User: How can a small protein grip a mostly helical surface where oily aromatic rings lie among charged and polar groups? The target is a DUF2247 family protein from Clostridium, and the binder has 82 residues.

Target sequence: MKYTLQLLKDNNLECNWNTLYVGRQLGLISHSVVTKFALEIVEYNEDFDNELILELAWDLEEAESDRILESLINQIYGSGINEESIEWDIEKRKWRYCVLSDICKRINDEQGIYEEVEEIFSLFKYPSDMNELFRNISDKHFYSTEKQEDIVNSMKKLISKFSEKELGELNTKN

Starting binder: MTREEKKRERRVKQFKGEFMIAAIEYLEETGSPSPESIEEFEQAAKALERKARDEGELEVEDLEEVLADEEKVEYLAESLLN

A model of the two together, with the target as the first chain:
Amino acid sequence: MKYTLQLLKDNNLECNWNTLYVGRQLGLISHSVVTKFALEIVEYNEDFDNELILELAWDLEEAESDRILESLINQIYGSGINEESIEWDIEKRKWRYCVLSDICKRINDEQGIYEEVEEIFSLFKYPSDMNELFRNISDKHFYSTEKQEDIVNSMKKLISKFSEKELGELNTKN
Amino acid sequence: MTREEKKRERRVKQFKGEFMIAAIEYLEETGSPSPESIEEFEQAAKALERKARDEGELEVEDLEEVLADEEKVEYLAESLLN
């Protein structure tokens, strides 16, 4: 699964360098998305002179792009981030919100929803705060005797409930 | 694919998901989950899935027995990784 910045824009979420870094580390975006973001900054501001951003705007190899991005984060924010950082958690949850919202919009069959939610669960390394969501989705998928449309609607309600709570918590964090 | 084969495939997929939930709950009880420990359990779950799906070495009922016992989840994961 590879996404673009349009996913964040469609959900009214801001993209910053930490957003891009976390998206890269989670395998959600290719390094070309970082290149595009950098290029848009350079093109929008005629007097732009940050050397690291200028380098990112050139079509770098994947490994070099990731190294420059990490250096830029240290330069701009004063420190890097890792999986223990509050900034990591914020950006991870922004991405998770977006991909779960995309599932609800794009997929209208029970099997497809289950498969994509399982894939998201795996992609985010089985976070414990998704255990209840995945268990409830699985129960609907494997044990429900309801009609297909009702199962799909129930699954989407479960996903929406999780996503609304997540967005609410993101809005209360600085 | 027959109705029975489709039913078996669904139960095998269910096992993987439930195994990972149980593994995460176990890791939280015994310490903080780490990327390395989560990956070890994921590899074990994939190995069990392959044995149940492709090789026919495990029955679906055996997978359900593993899920019912937290100590068996850990034991099987360790056995498959070694």
């Amino acid at each position: 699964m590879k996404y673009t910045l349009q996913l964040l824009k469609d959900n009214n979420l801001e993209c910053n360098w930490n957003t891009l870094y976390v998206g890269r580390q989670l395998g959600l975006i290719s390094h070309s998305v970082v290149t595009k973001f950098a290029l848009e900054i350079v093109e929008y501001n005629e007097d732009f002179d940050n050397e690291l951003i200028l380098e990112l705007a050139w079509d770098l190899e994947e490994a070099e792009s990731d190294r420059i991005l990490e250096s830029l984060i240290n330069q701009i924010y004063g420190s890097g981030i890792n999986e223990e950082s509050i900034e990591w958690d914020i950006e991870k949850r922004k991405w998770r919100y977006c991909v779960l919202s995309d599932i609800c919009k794009r997929i209208n069959d029970e099997q497809g929803i289950y498969e994509e939610v399982e894939e998201i669960f795996s992609l985010f390394k089985y976070p414990s705060d998704m255990n209840e969501l995945f268990r409830n989705i699985s129960d609907k998928h494997f044990y429900s005797t309801e009609k297909q449309e009702d199962i799909v609607n129930s699954m989407k309600k479960l996903i929406s409930k999780f996503s609304e709570k997540e967005l609410g918590e993101l809005n209360t964090k600085n | 694919m027959t109705r029975e084969e489709k039913k078996r495939e669904r139960r095998v997929k269910q096992f993987k998901g439930e195994f990972m939930i149980a593994a995460i709950e176990y890791l939280e009880e015994t310490g903080s989950p780490s990327p390395e420990s989560i990956e070890e359990f994921e590899q074990a779950a994939k190995a069990l899935e392959r044995k149940a799906r492709d090789e026919g070495e495990l029955e679906v009922e055996d997978l359900e027995e593993v899920l019912a016992d937290e100590e068996k989840v850990e034991y099987l994961a360790e056995s498959l990784l070694n």

Advisor: It has to cover the rings while offering partners to any polar groups it cuts off from water. All the structures and outcomes here are computed predictions, untested by experiment.

User: Is it favourable to give the binder phenylalanine in place of both Lys13 and Met20?

Advisor: No, it is predicted to be unfavourable. Both changes add rings to helix 1, and one removes a positive charge. Neither this design nor the starting binder has a reliable placement on the target, so contacts cannot explain the loss.

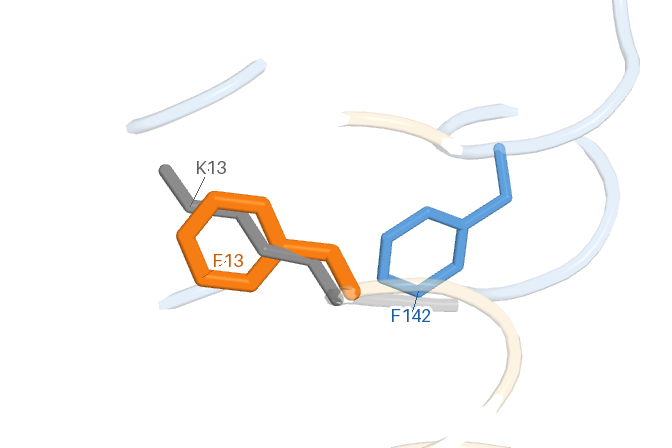
Phenylalanine in place of Lys13 with target Phe142, the old binder overlaid on the new pose (old side chain gray, new orange, target blue). The close-ups each come from a single predicted structure, whose polar contacts are dashed; the discussion ignores those that don't recur across predictions.

User: Is binding better with isoleucine in place of Lys16 and lysine in place of Glu42?

Advisor: No, it is predicted to be worse. Helix 1 trades a charge for a branched hydrocarbon, and a charge on helix 2 is reversed. How the binder sits remains uncertain.

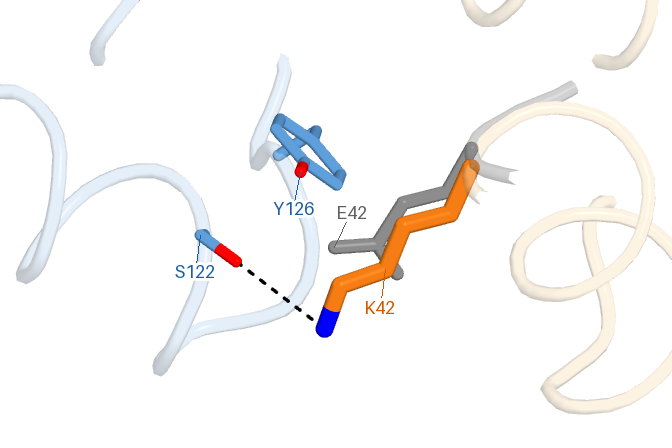
Lysine in place of Glu42, with target Ser122 and Tyr126.

User: Would you keep or drop a design with arginine in place of Lys16, leucine in place of Ile38 and glutamine in place of Glu42?

Advisor: Drop it; predicted binding suffers. The changes are mild: position 16 stays positive, while on helix 2, position 38 stays oily and 42 loses its charge. There are no dependable contacts to show which matters.

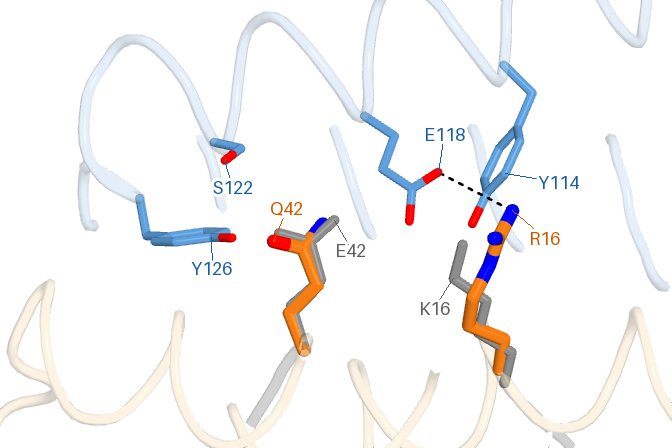
Glutamine in place of Glu42 and arginine in place of Lys16, with target Tyr114, Glu118, Ser122 and Tyr126, the old binder overlaid on the new pose.

User: What is the outcome of arginine in place of Lys16 with isoleucine in place of Val73?

Advisor: No meaningful shift is predicted. The charge on helix 1 is preserved, and a side chain on helix 4 grows by one carbon. The pose stays unresolved, and the starting binder remains the best design so far.

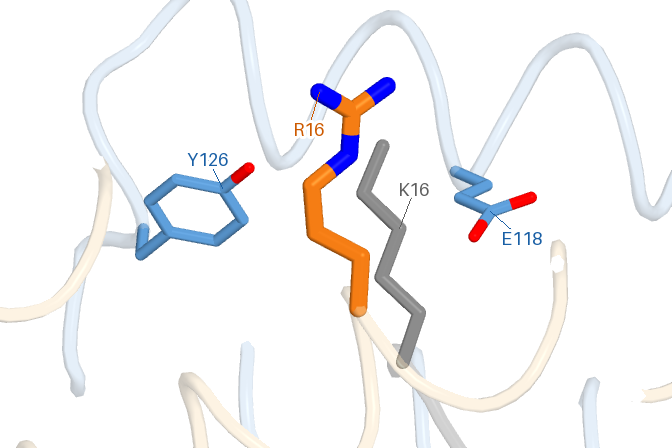
Arginine in place of Lys16, with target Glu118 and Tyr126.

User: Is binding enhanced by arginine in place of Lys16, methionine in place of Glu18 and phenylalanine in place of Met20?

Advisor: No, it is diminished in the prediction. Helix 1 becomes greasier and loses an acid, yet finds no definite position on the target, so the cause is unclear.

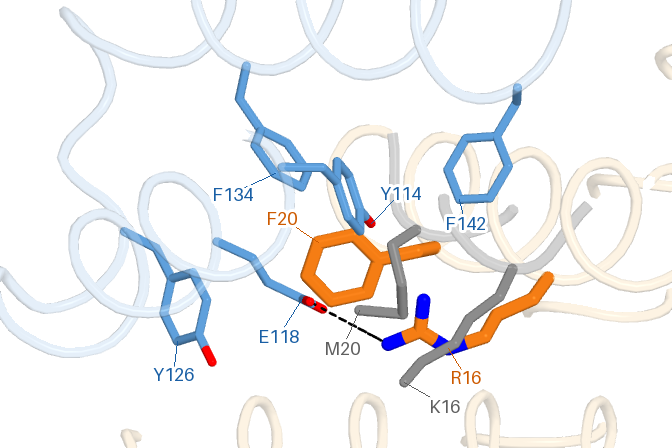
Arginine in place of Lys16 and phenylalanine in place of Met20, with target Tyr114, Glu118, Tyr126, Phe134 and Phe142, the old binder overlaid on the new pose.

User: Are asparagine in place of Glu28 and threonine in place of Ile38 favourable?

Advisor: No, they are computed to be unfavourable. Helix 1 gives up a negative charge and helix 2 some oily surface. Both new residues tend to suit helices less well, a possible cause that the uncertain pose cannot confirm.

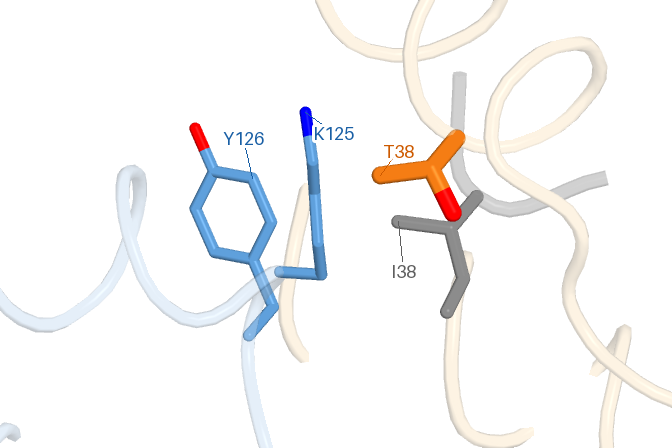
Threonine in place of Ile38, with target Lys125 and Tyr126.

User: Is binding better after putting aspartate in place of Lys16 and methionine in place of Glu25?

Advisor: No, it is expected to be worse. One charge on helix 1 flips and another disappears, but no trustworthy contacts link either change to the result.

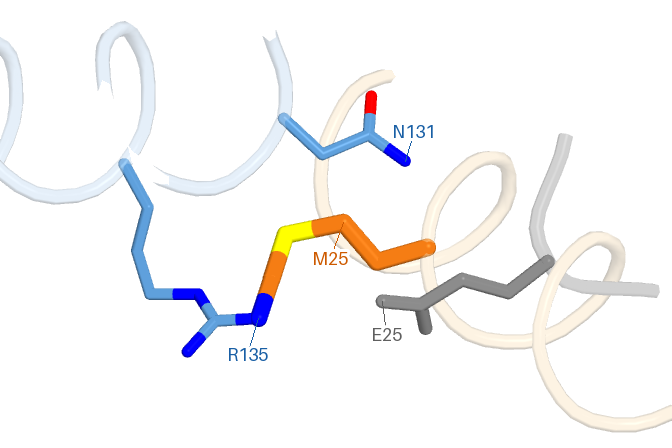
Methionine in place of Glu25, with target Asn131 and Arg135.

User: Would you keep aspartate in place of Glu25 with glutamine in place of Glu42?

Advisor: Drop them; modelled binding suffers. The acid on helix 1 has a shorter reach, and the one on helix 2 becomes an amide. The docking is too uncertain to say why that hurts.

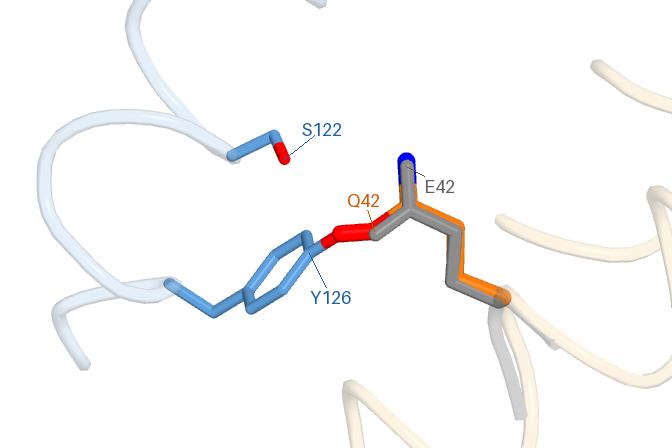
Glutamine in place of Glu42, with target Ser122 and Tyr126, the old binder overlaid on the new pose.

User: What comes of proline in place of Glu28 and aspartate in place of Glu42?

Advisor: A reduction in predicted binding. Proline lacks the backbone hydrogen that helical bonding needs and may distort helix 1, though no settled pose supports that inference. The starting binder is still the best design so far.

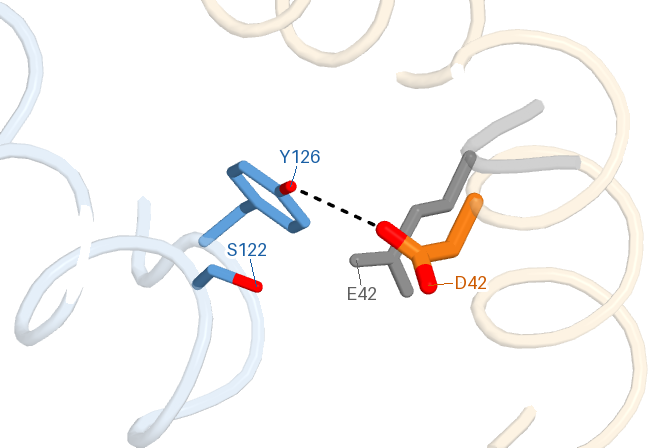
Aspartate in place of Glu42, with target Ser122 and Tyr126.

User: Do arginine in place of Lys13 and valine in place of Ile21 enhance binding?

Advisor: Yes, predicted binding is enhanced, and a well-defined pose appears with helix 1 against the target. The binder's Arg13 rests on target Tyr114 and Glu115, forming a salt bridge with the latter. Its Val21 lies against target Asn131, Phe134 and Arg135, with a backbone hydrogen bond to Asn131.

Arginine's broad charged tip may suit an acid beside a ring, and the smaller valine may let the helix sit closer. Neither is tested alone, and both carry forward in the best design so far.

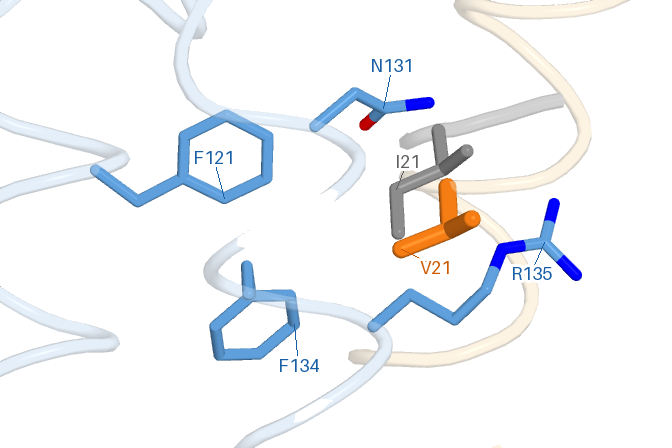
Valine in place of Ile21, with target Phe121, Asn131, Phe134 and Arg135.

User: On that design, is it favourable to put asparagine in place of Glu25 and aspartate in place of Pro33?

Advisor: No, it is predicted to be strongly unfavourable, and the defined pose is lost. In the best design so far, Glu25 forms a salt bridge with target Arg135, which a shorter, neutral asparagine cannot replace. Pro33, in a loop, has no lasting target contact. The missing bridge is a plausible cause, but the changes come as a pair.

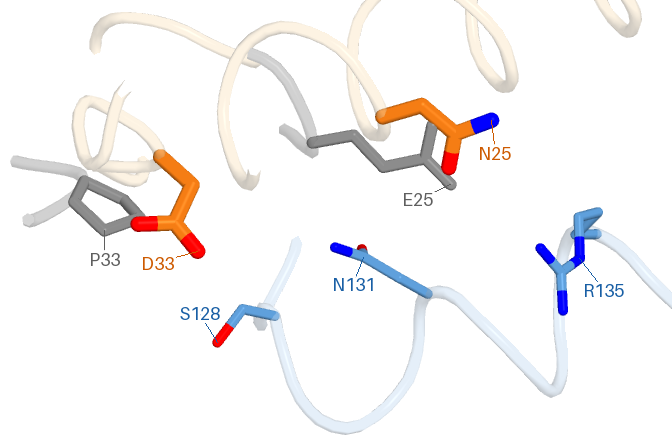
Asparagine in place of Glu25 and aspartate in place of Pro33, with target Ser128, Asn131 and Arg135.

User: Is binding better with proline in place of Val21 and methionine in place of Ile24?

Advisor: No, it is predicted to be far worse, with no clear placement left. Both changes affect the contact face of helix 1, where Val21 meets target Asn131, Phe134 and Arg135, and Ile24 meets target Tyr126, Ser128 and Asn131. Proline could kink the helix, and flexible methionine may fit less snugly than isoleucine.

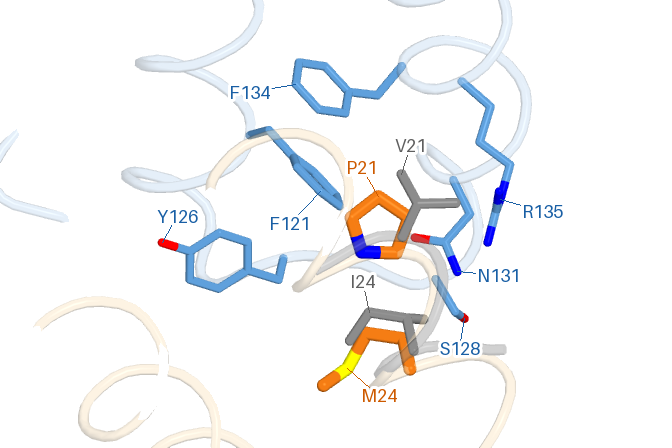
Proline in place of Val21 and methionine in place of Ile24, with target Phe121, Tyr126, Ser128, Asn131, Phe134 and Arg135.

User: Would you keep or drop alanine in place of Arg10 with lysine in place of Arg13?

Advisor: Drop them; computed binding suffers badly and the pose becomes unreliable. The binder's Arg10, on helix 1, hydrogen-bonds to the backbone of target His141 and leans on Phe142, which alanine is too short to do. Lysine keeps the charge at 13 but may not reproduce arginine's fit against target Tyr114 and Glu115.

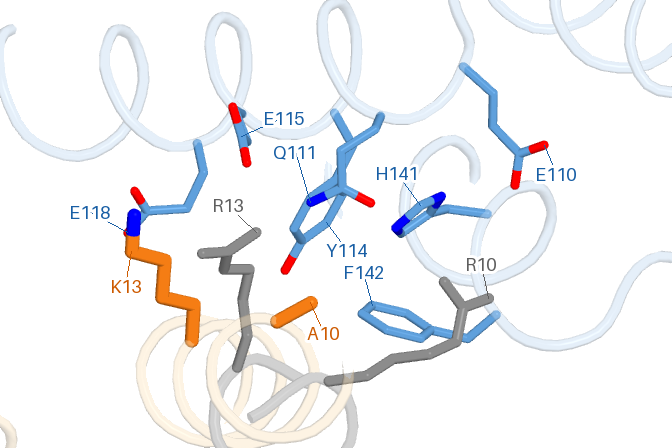
Lysine in place of Arg13 and alanine in place of Arg10, with target Glu110, Gln111, Tyr114, Glu115, Glu118, His141 and Phe142.

User: What is the outcome of histidine in place of Arg10 and serine in place of Val21?

Advisor: A large predicted reduction, again without a dependable pose. Histidine lacks arginine's reach toward target His141, and serine offers little oily surface to target Phe134. Either could account for the loss.

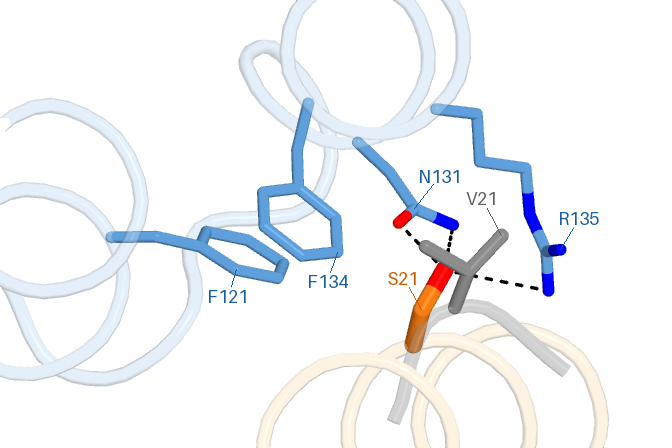
Serine in place of Val21, with target Phe121, Asn131, Phe134 and Arg135.

User: Is binding enhanced by glutamate in place of Arg13 and glycine in place of Glu18?

Advisor: No, it is sharply diminished in the prediction, and the binder's position becomes uncertain. Glutamate at 13 would face target Glu115 with a like charge, probably turning attraction into repulsion. Removing Glu18 takes an acid away from target Asp139, which might help, but it also sacrifices a hydrogen bond to target Tyr143, and glycine tends to loosen helices. The Arg13 and Val21 binder remains the best design so far.

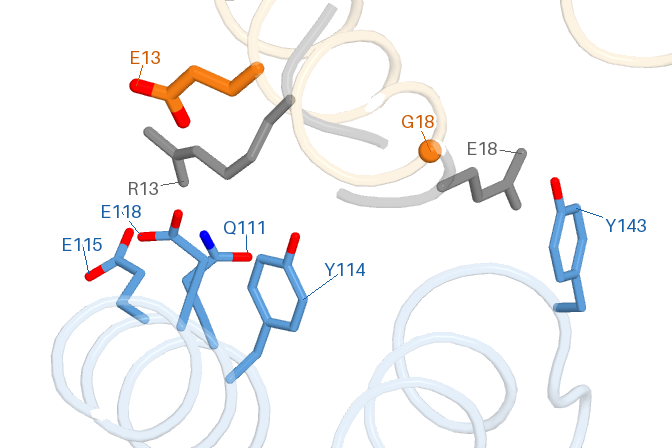
Glutamate in place of Arg13 and glycine in place of Glu18, with target Gln111, Tyr114, Glu115, Glu118 and Tyr143.

User: Are aspartate in place of Pro33, lysine in place of Ile38 and histidine in place of Glu42 favourable?

Advisor: Yes, they are predicted to be strongly favourable, and all three carry forward. Where Pro33 has no stable contact, Asp33 hydrogen-bonds to target Ser128 and Asn131. Lys38 keeps isoleucine's packing against target Tyr126 and adds hydrogen bonds to that residue's backbone and to Asn131. Glu42 touches target Tyr126 and hydrogen-bonds to Ser122, whereas His42 both packs against and hydrogen-bonds to target Glu118 and Tyr126.

The pose also shifts. The binder's Glu18, Met20 and Ile24 gain packing against target Tyr143, Phe134 and Phe121, respectively, while Arg10 lets go of target His141 and Phe142, and Arg13 leaves Tyr114. Polar tips on side chains that can still cover a ring seem to suit this patch, but no single change can take the credit. Asp33 also appears in the much poorer design with Asn25, so it is no guarantee of a gain.

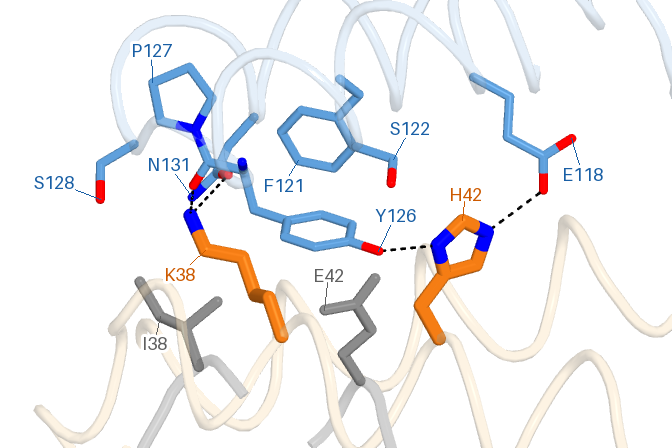
Lysine in place of Ile38 and histidine in place of Glu42, with target Glu118, Phe121, Ser122, Tyr126, Pro127, Ser128 and Asn131.

User: Is binding better with phenylalanine in place of Met20 and leucine in place of Ala52?

Advisor: Yes, it is predicted to be better, and both changes stay. Met20 touches target Tyr126 and Phe134; Phe20 keeps both and reaches Phe121, setting a ring into an aromatic cluster. Position 52, on helix 2, has no persistent target contact with either residue. Phe20 is therefore the likelier cause, although leucine could help the fold. The earlier designs with Phe20 fare worse, so its value may depend on an established pose or on the accompanying changes.

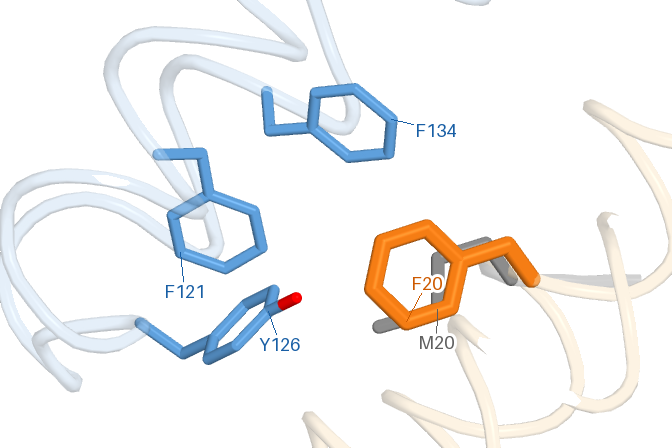
Phenylalanine in place of Met20, with target Phe121, Tyr126 and Phe134.

User: Which design is best overall?

Advisor: This last one, with a confidently modelled interface and far better predicted binding than the start. It carries Arg13, Phe20, Val21, Asp33, Lys38, His42 and Leu52.

Final binder: MTREEKKRERRVRQFKGEFFVAAIEYLEETGSDSPESKEEFHQAAKALERKLRDEGELEVEDLEEVLADEEKVEYLAESLLN

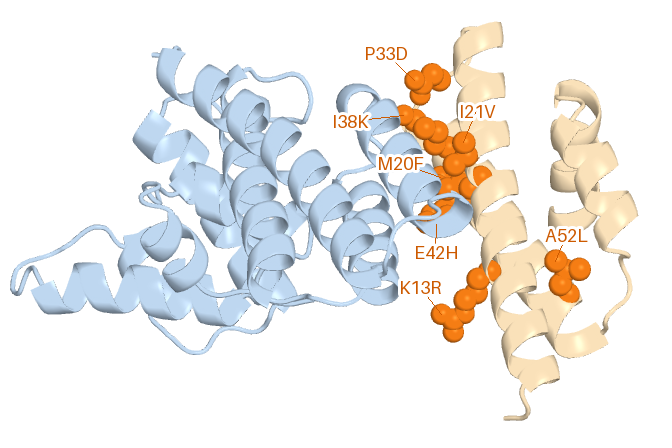
The whole final complex, with the target pale blue, the binder pale orange and side chains that differ from the start as orange spheres.

User: So what does this target want from a binder?

Advisor: The predictions favour an oily centre on helix 1: an aromatic ring at 20 and branched hydrocarbons at 21 and 24, together covering target Phe121, Tyr126 and Phe134. Around it, they favour complementary charges, with binder Lys16 bridging to target Glu118, and Glu28 bridging to target Arg135 while Glu25 rests against it. Binder Gln14 and Glu18 meet target Phe142 and Tyr143.

In the loop and helix 2, they favour hydrogen-bonding side chains: Asp33 for target Ser128 and Asn131, Lys38 for Asn131 and the Tyr126 backbone, and His42 for Glu118 and Tyr126. Binder Pro35 and Glu39 add packing against target Lys125 and Tyr126. The arginines at 10 and 13 appear to matter mainly in the earlier pose.

Judging from changes made in combination, the predictions argue against proline or glycine within helix 1, serine at 21, an acid facing target Glu115, and shortening or neutralising the acids beside target Arg135.